Researcher: The target is a DUF952 domain-containing protein from Cyanophyceae.

Target sequence: MLFHIVESTNWAAAKERGMYEPDSLAAEGFIHLSKEQQVSGTVERFYKGRSDLVILEIDPKLLQASLCYDQVPGHGVFPHLYGPLNLEAVVRVWTIDSFFDSLNQHK

Starting antibody Fv, each chain numbered sequentially: VH: QVQLQQSGAELVKPGASVKLSCKASGYTFTKYAINWVRQRPEQGLEWIGWIAPDDGFTQYNEKFKGKATLTTDTSSSTAYMQLSRLTSEDSAVYFCARFVVLGEDDYWGQGTLVTVSA VL: DIVMTQSPATLSVTPGDRVSLSCRASQSIINHLHWYQQKSHESPRLLIKYASTLDSGIPSRFSGSGSGSDFTLSINSVEPEDVGVYYCQNTKGSPTTFGAGTKLELK

Modeller: All structures and binding effects here are computed predictions; none comes from a laboratory measurement.

Researcher: Would VH F57T+L102V be a step backward for this binder?

Modeller: No, the prediction is more like standing still, so the starting design remains the baseline. VH F57 in CDR-H2 rests against target K35 and Y69, whereas the smaller threonine only grazes K35. In CDR-H3, leucine and valine at 102 both just brush target P73. VH A52 gains contact with target V77, which may offset the lost ring.

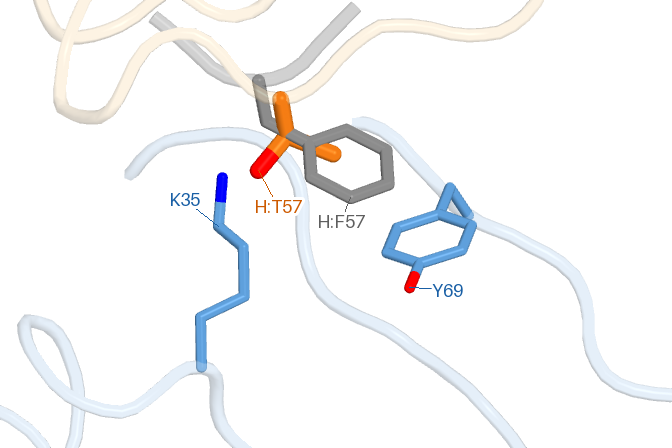
VH F57T beside target K35 and Y69, with the old side chain gray, the new one orange and target residues blue. Only one of the repeated predictions is pictured each time, with dashes for its possible hydrogen bonds; a bond that most other predictions lack is treated as absent in the text.

Researcher: Does VL I30L+H32R favour binding or disfavour it?

Modeller: It favours predicted binding, and this design becomes the baseline. Neither original CDR-L1 residue makes lasting contact with the target, and nor does the new L30. VL R32, however, forms a salt bridge with target D70 and a hydrogen bond to Y82. Arginine is longer than histidine and reliably positive, which probably explains the gain, although the replacements come as a pair.

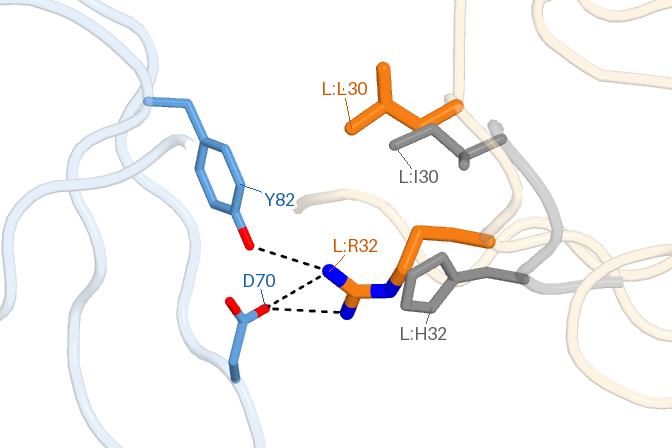
VL H32R and I30L with target D70 and Y82.

Researcher: Compared with the baseline, does VH V101I+VL G93A improve binding?

Modeller: No, predicted binding declines, and the baseline stays. Isoleucine at VH 101 in CDR-H3 lies against target Q71 and P73, just as valine does. Alanine at VL 93 in CDR-L3 keeps glycine's faint contact with target C68. Each adds a carbon without gaining a partner, and the contacts don't explain the decline.

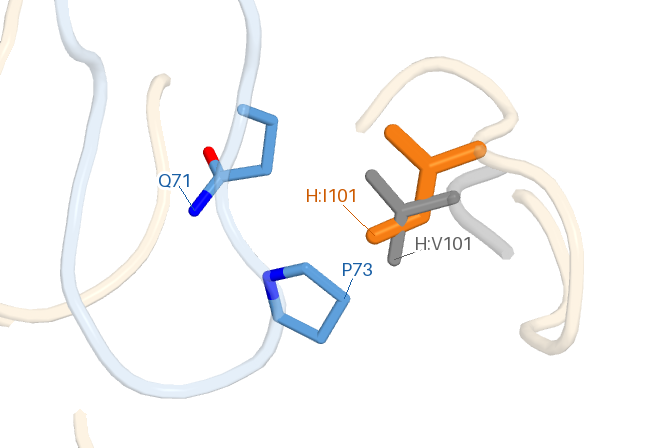
VH V101I with target Q71 and P73.

Researcher: True or false: VH Y32R+V101I would cost the binder some of its binding.

Modeller: True, the predicted loss is large, and the pair is dropped. VH Y32 in CDR-H1 fits against target Q71, P73 and G74 and hydrogen-bonds to the G74 backbone, while V101 shares Q71 and P73. After the replacements, no reliable bound arrangement emerges. The previous design stays docked with V101I, so suspicion falls on exchanging a flat ring for a flexible, charged arginine.

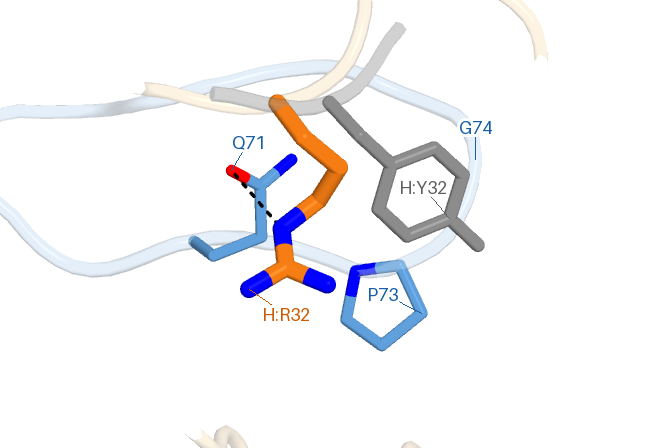
VH Y32R with target Q71, P73 and G74.

Researcher: Would VH K31Y+E104Y set the binder back?

Modeller: Yes, predicted binding worsens sharply, so neither is kept. VH K31 in CDR-H1 touches target G74 and H75, and its backbone hydrogen-bonds to Q71 and G76. VH E104 in CDR-H3 leans on target P73. With both tyrosines, the binder's placement is uncertain. Bulky rings might crowd this target loop, or the lost charges might matter; either position could be responsible.

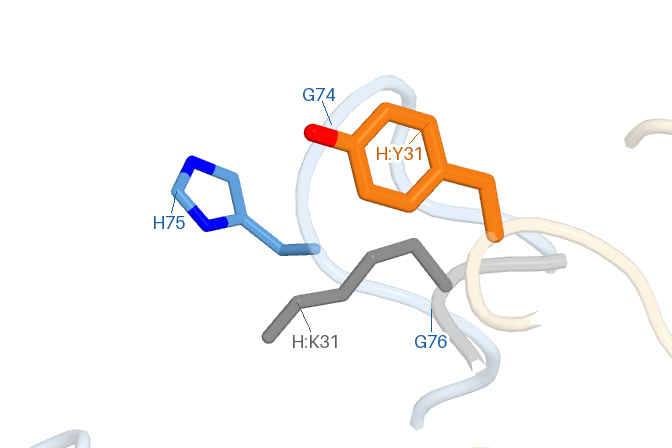
VH K31Y with target G74, H75 and G76.

Researcher: Does VH Y32K+A33M help binding or hinder it?

Modeller: It hinders it greatly in the prediction, leaving no dependable complex, and the baseline holds. Lysine removes the VH Y32 ring and the hydroxyl that can bond to target G74. VH A33 hydrogen-bonds to target Q71 through its backbone. Methionine has the same backbone, but its longer side chain may prevent such a close approach.

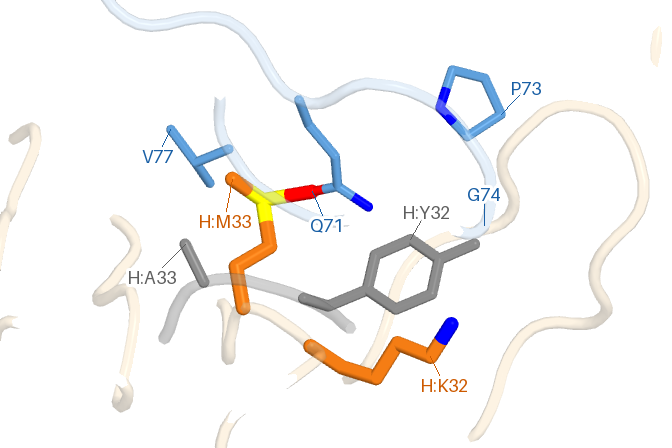
VH Y32K and A33M with target Q71, P73, G74 and V77.

Researcher: Does VH D55N+E104D bind better than the baseline?

Modeller: No, it is predicted to bind far worse and is set aside. VH D55 in CDR-H2 forms a salt bridge with target K35 and touches Q37; asparagine is similar in shape but lacks the charge. Aspartate at VH 104 keeps glutamate's charge but shortens its reach toward target P73. The design cannot be placed with confidence, so the effects of these two modest changes remain tangled.

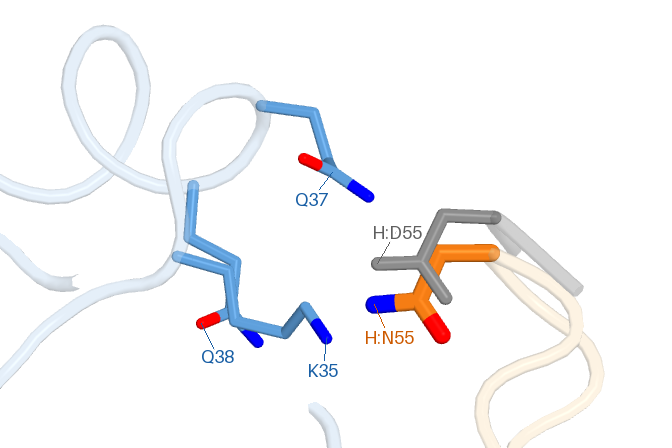
VH D55N with target K35, Q37 and Q38.

Researcher: True or false: VH W50F+VL G93E would weaken binding.

Modeller: False; it gains predicted binding and becomes the baseline. VH W50 in CDR-H2 contacts target Y69 and V77, while phenylalanine here keeps only V77. VH A52 also reaches V77, and VH K31 loses target H75. At VL 93, a glancing contact shifts from target C68 to S66. The smaller ring may let CDR-H2 settle closer, but the contacts give no clear explanation.

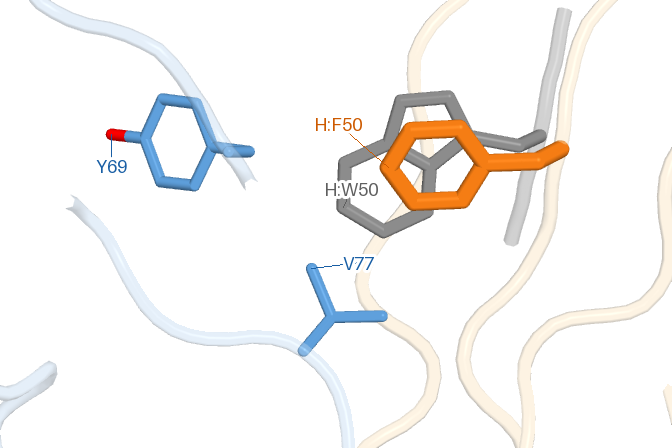
VH W50F with target Y69 and V77.

Researcher: Would VL K92F+E93G be a step backward?

Modeller: No, a predicted step forward, and the new baseline. VL K92 in CDR-L3 only skims target S66 and C68, whereas phenylalanine sits against both and against Y82. VL L30 now meets Y82 too. Position 93 returns to its original glycine, brushing target L67 and C68 instead of S66. The likeliest source of the gain is a broad, nonpolar ring covering a patch that lysine leaves largely unused.

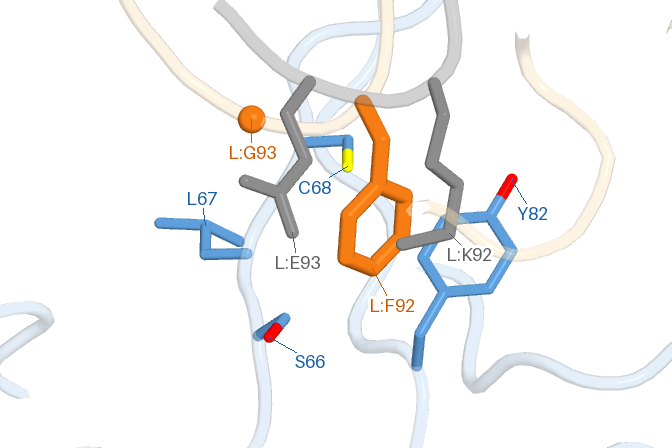
VL K92F and E93G with target S66, L67, C68 and Y82.

Researcher: Is VH Y32G+F50Y favourable or unfavourable for binding?

Modeller: Strongly unfavourable, by prediction, so the baseline is unchanged. Glycine removes the whole side chain that VH Y32 lays against target Q71, P73 and G74. VH F50, which in this baseline touches both target Y69 and V77, acquires a polar hydroxyl. No trustworthy binding position results. The missing ring is the likelier cause, though the hydroxyl could contribute.

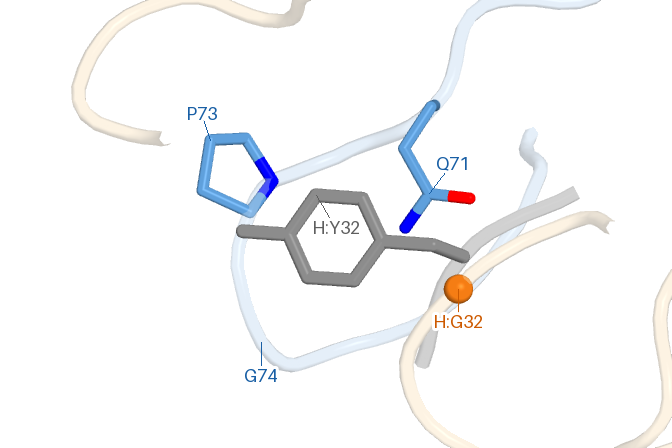
VH Y32G with target Q71, P73 and G74.

Researcher: Against the baseline, is binding improved with VL L30G+R32F?

Modeller: No, computed binding falls a long way, and both are discarded. VL G30 loses leucine's contact with target Y82. VL F32 lies against Y82 but cannot supply arginine's hydrogen bond to it or the salt bridge with target D70. Added contacts from VH K31 to target H75 and from VH D55 to Q37 evidently don't compensate.

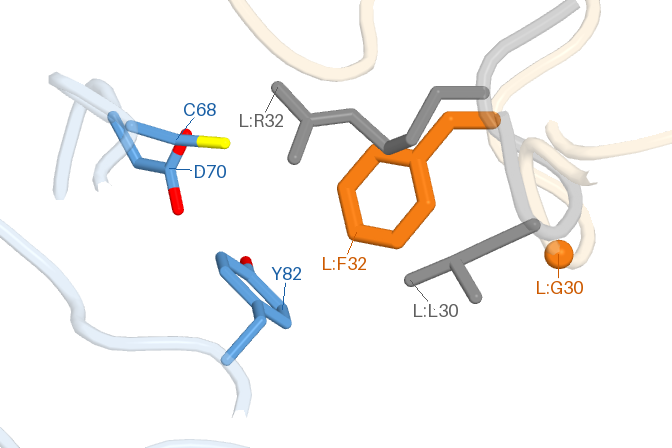
VL R32F and L30G with target C68, D70 and Y82.

Researcher: True or false: VH A33G+D55Y would sacrifice some binding.

Modeller: True, binding is predicted to drop, and the baseline stands. VH G33 preserves the backbone hydrogen bond to target Q71. VH Y55 rests on target Q37 and Q38, but gives up aspartate's salt bridge to K35 and hydrogen bond to Q37. VH K31 picks up target H75. Packing seems a poor substitute for those polar bonds, though glycine's flexibility may also cost something.

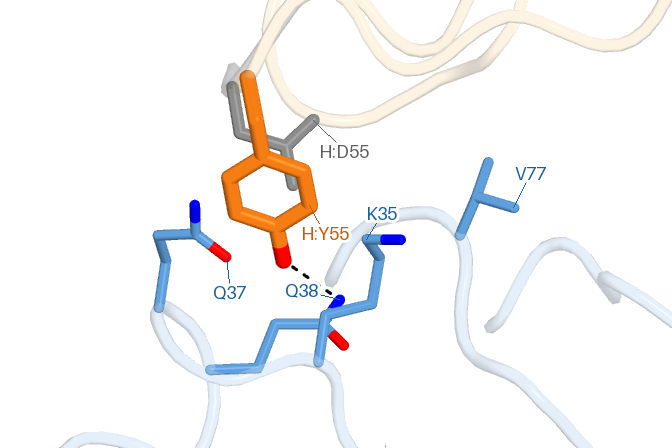
VH D55Y with target K35, Q37, Q38 and V77.

Researcher: Would VH Y32F+VL R32F move the binder backward?

Modeller: Yes, a long way in the prediction, so neither carries forward. VH F32 keeps the ring against target Q71, P73 and G74 but has no hydroxyl to bond with G74. VL F32 again trades the bonds to target D70 and Y82 for packing on Y82. Both designs with VL R32F fare much worse, which implicates the lost arginine and leaves the hydroxyl's own value unsettled.

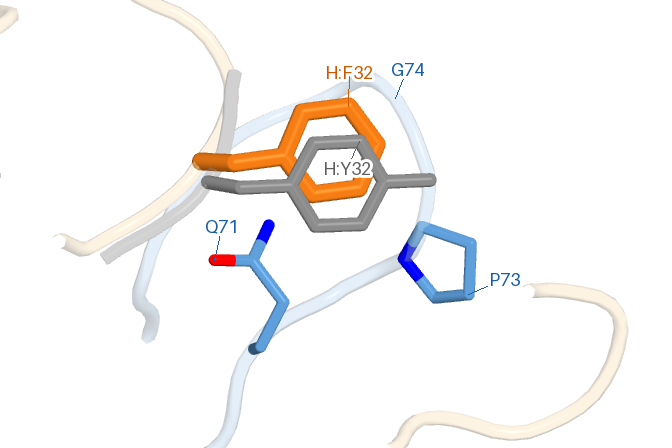
VH Y32F with target Q71, P73 and G74.

Researcher: Does VH D55L+VL F92A work for binding or against it?

Modeller: Against it, according to the prediction, and the baseline remains. VH L55 touches target Q37 but loses both the hydrogen bond to it and the salt bridge to K35. VL A92 just reaches target C68, where phenylalanine covers S66, C68 and Y82. Both losses plausibly count. This design and the D55Y one stay docked, so a missing salt bridge alone probably doesn't explain the steeper fall with VH D55N+E104D.

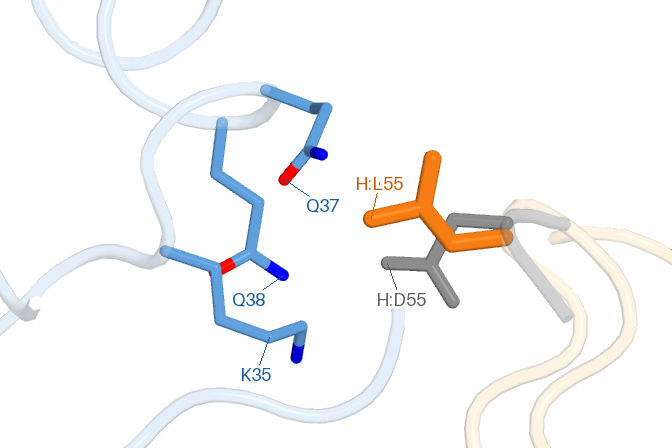
VH D55L with target K35, Q37 and Q38.

Researcher: Does VH A33L+VL F92L improve on the baseline's binding?

Modeller: No, predicted binding declines steeply, with no credible complex, and the pair is not kept. Leucine adds bulk at VH 33, whose backbone bonds to target Q71, and removes the VL 92 ring from target S66, C68 and Y82. The binder still docks with alanine at VL 92, so crowding at VH 33 is the stronger suspect, consistent with the design containing A33M.

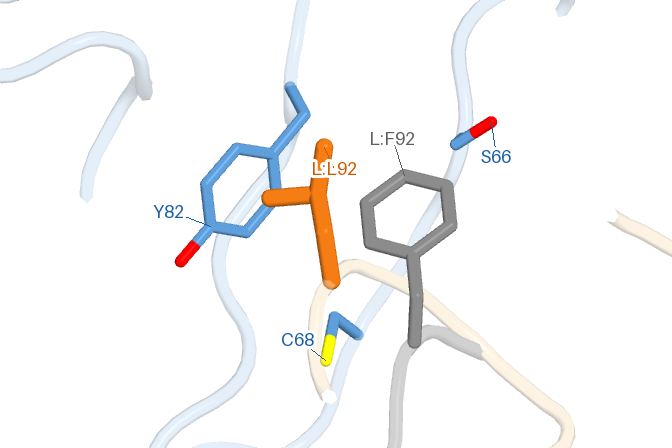
VL F92L with target S66, C68 and Y82.

Researcher: Which design is best overall?

Modeller: The one carrying VH W50F and VL I30L+H32R+K92F. It is predicted to bind far better than the starting design, with a confidently modelled interface.

Final sequences: VH: QVQLQQSGAELVKPGASVKLSCKASGYTFTKYAINWVRQRPEQGLEWIGFIAPDDGFTQYNEKFKGKATLTTDTSSSTAYMQLSRLTSEDSAVYFCARFVVLGEDDYWGQGTLVTVSA VL: DIVMTQSPATLSVTPGDRVSLSCRASQSILNRLHWYQQKSHESPRLLIKYASTLDSGIPSRFSGSGSGSDFTLSINSVEPEDVGVYYCQNTFGSPTTFGAGTKLELK

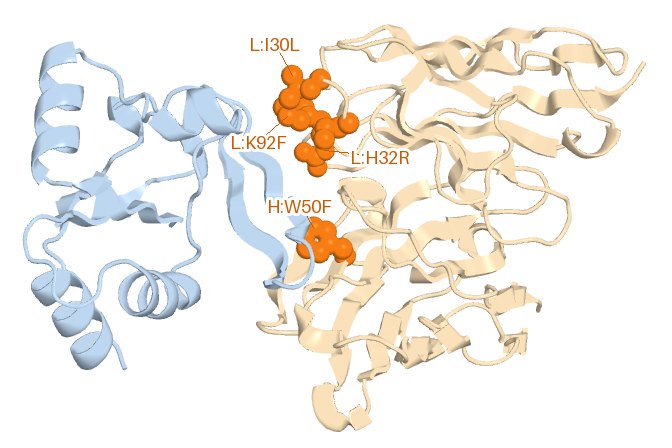
The final complex, with the target pale blue, the binder pale orange and side chains that differ from the start as orange spheres.

Researcher: What does this target want from a binder?

Modeller: The predictions favour a close fit along target Q71 to G76: backbone hydrogen bonds from VH K31 and A33, a small side chain at VH 33, tyrosine at VH 32 and valine at VH 101. They also favour two charge pairs, VH D55 with target K35 and VL R32 with target D70, each supported by a hydrogen bond. For packing, they favour phenylalanine at VH 50 against target Y69 and V77, and at VL 92 against S66, C68 and Y82, with VL L30 alongside. VH 57 and 102 appear more tolerant.

Since every design changes two positions, these individual preferences are inferences. The predictions argue against enlarging VH 33, removing the VH 32 ring, or exchanging either salt bridge for an uncharged side chain, even one that still touches the target.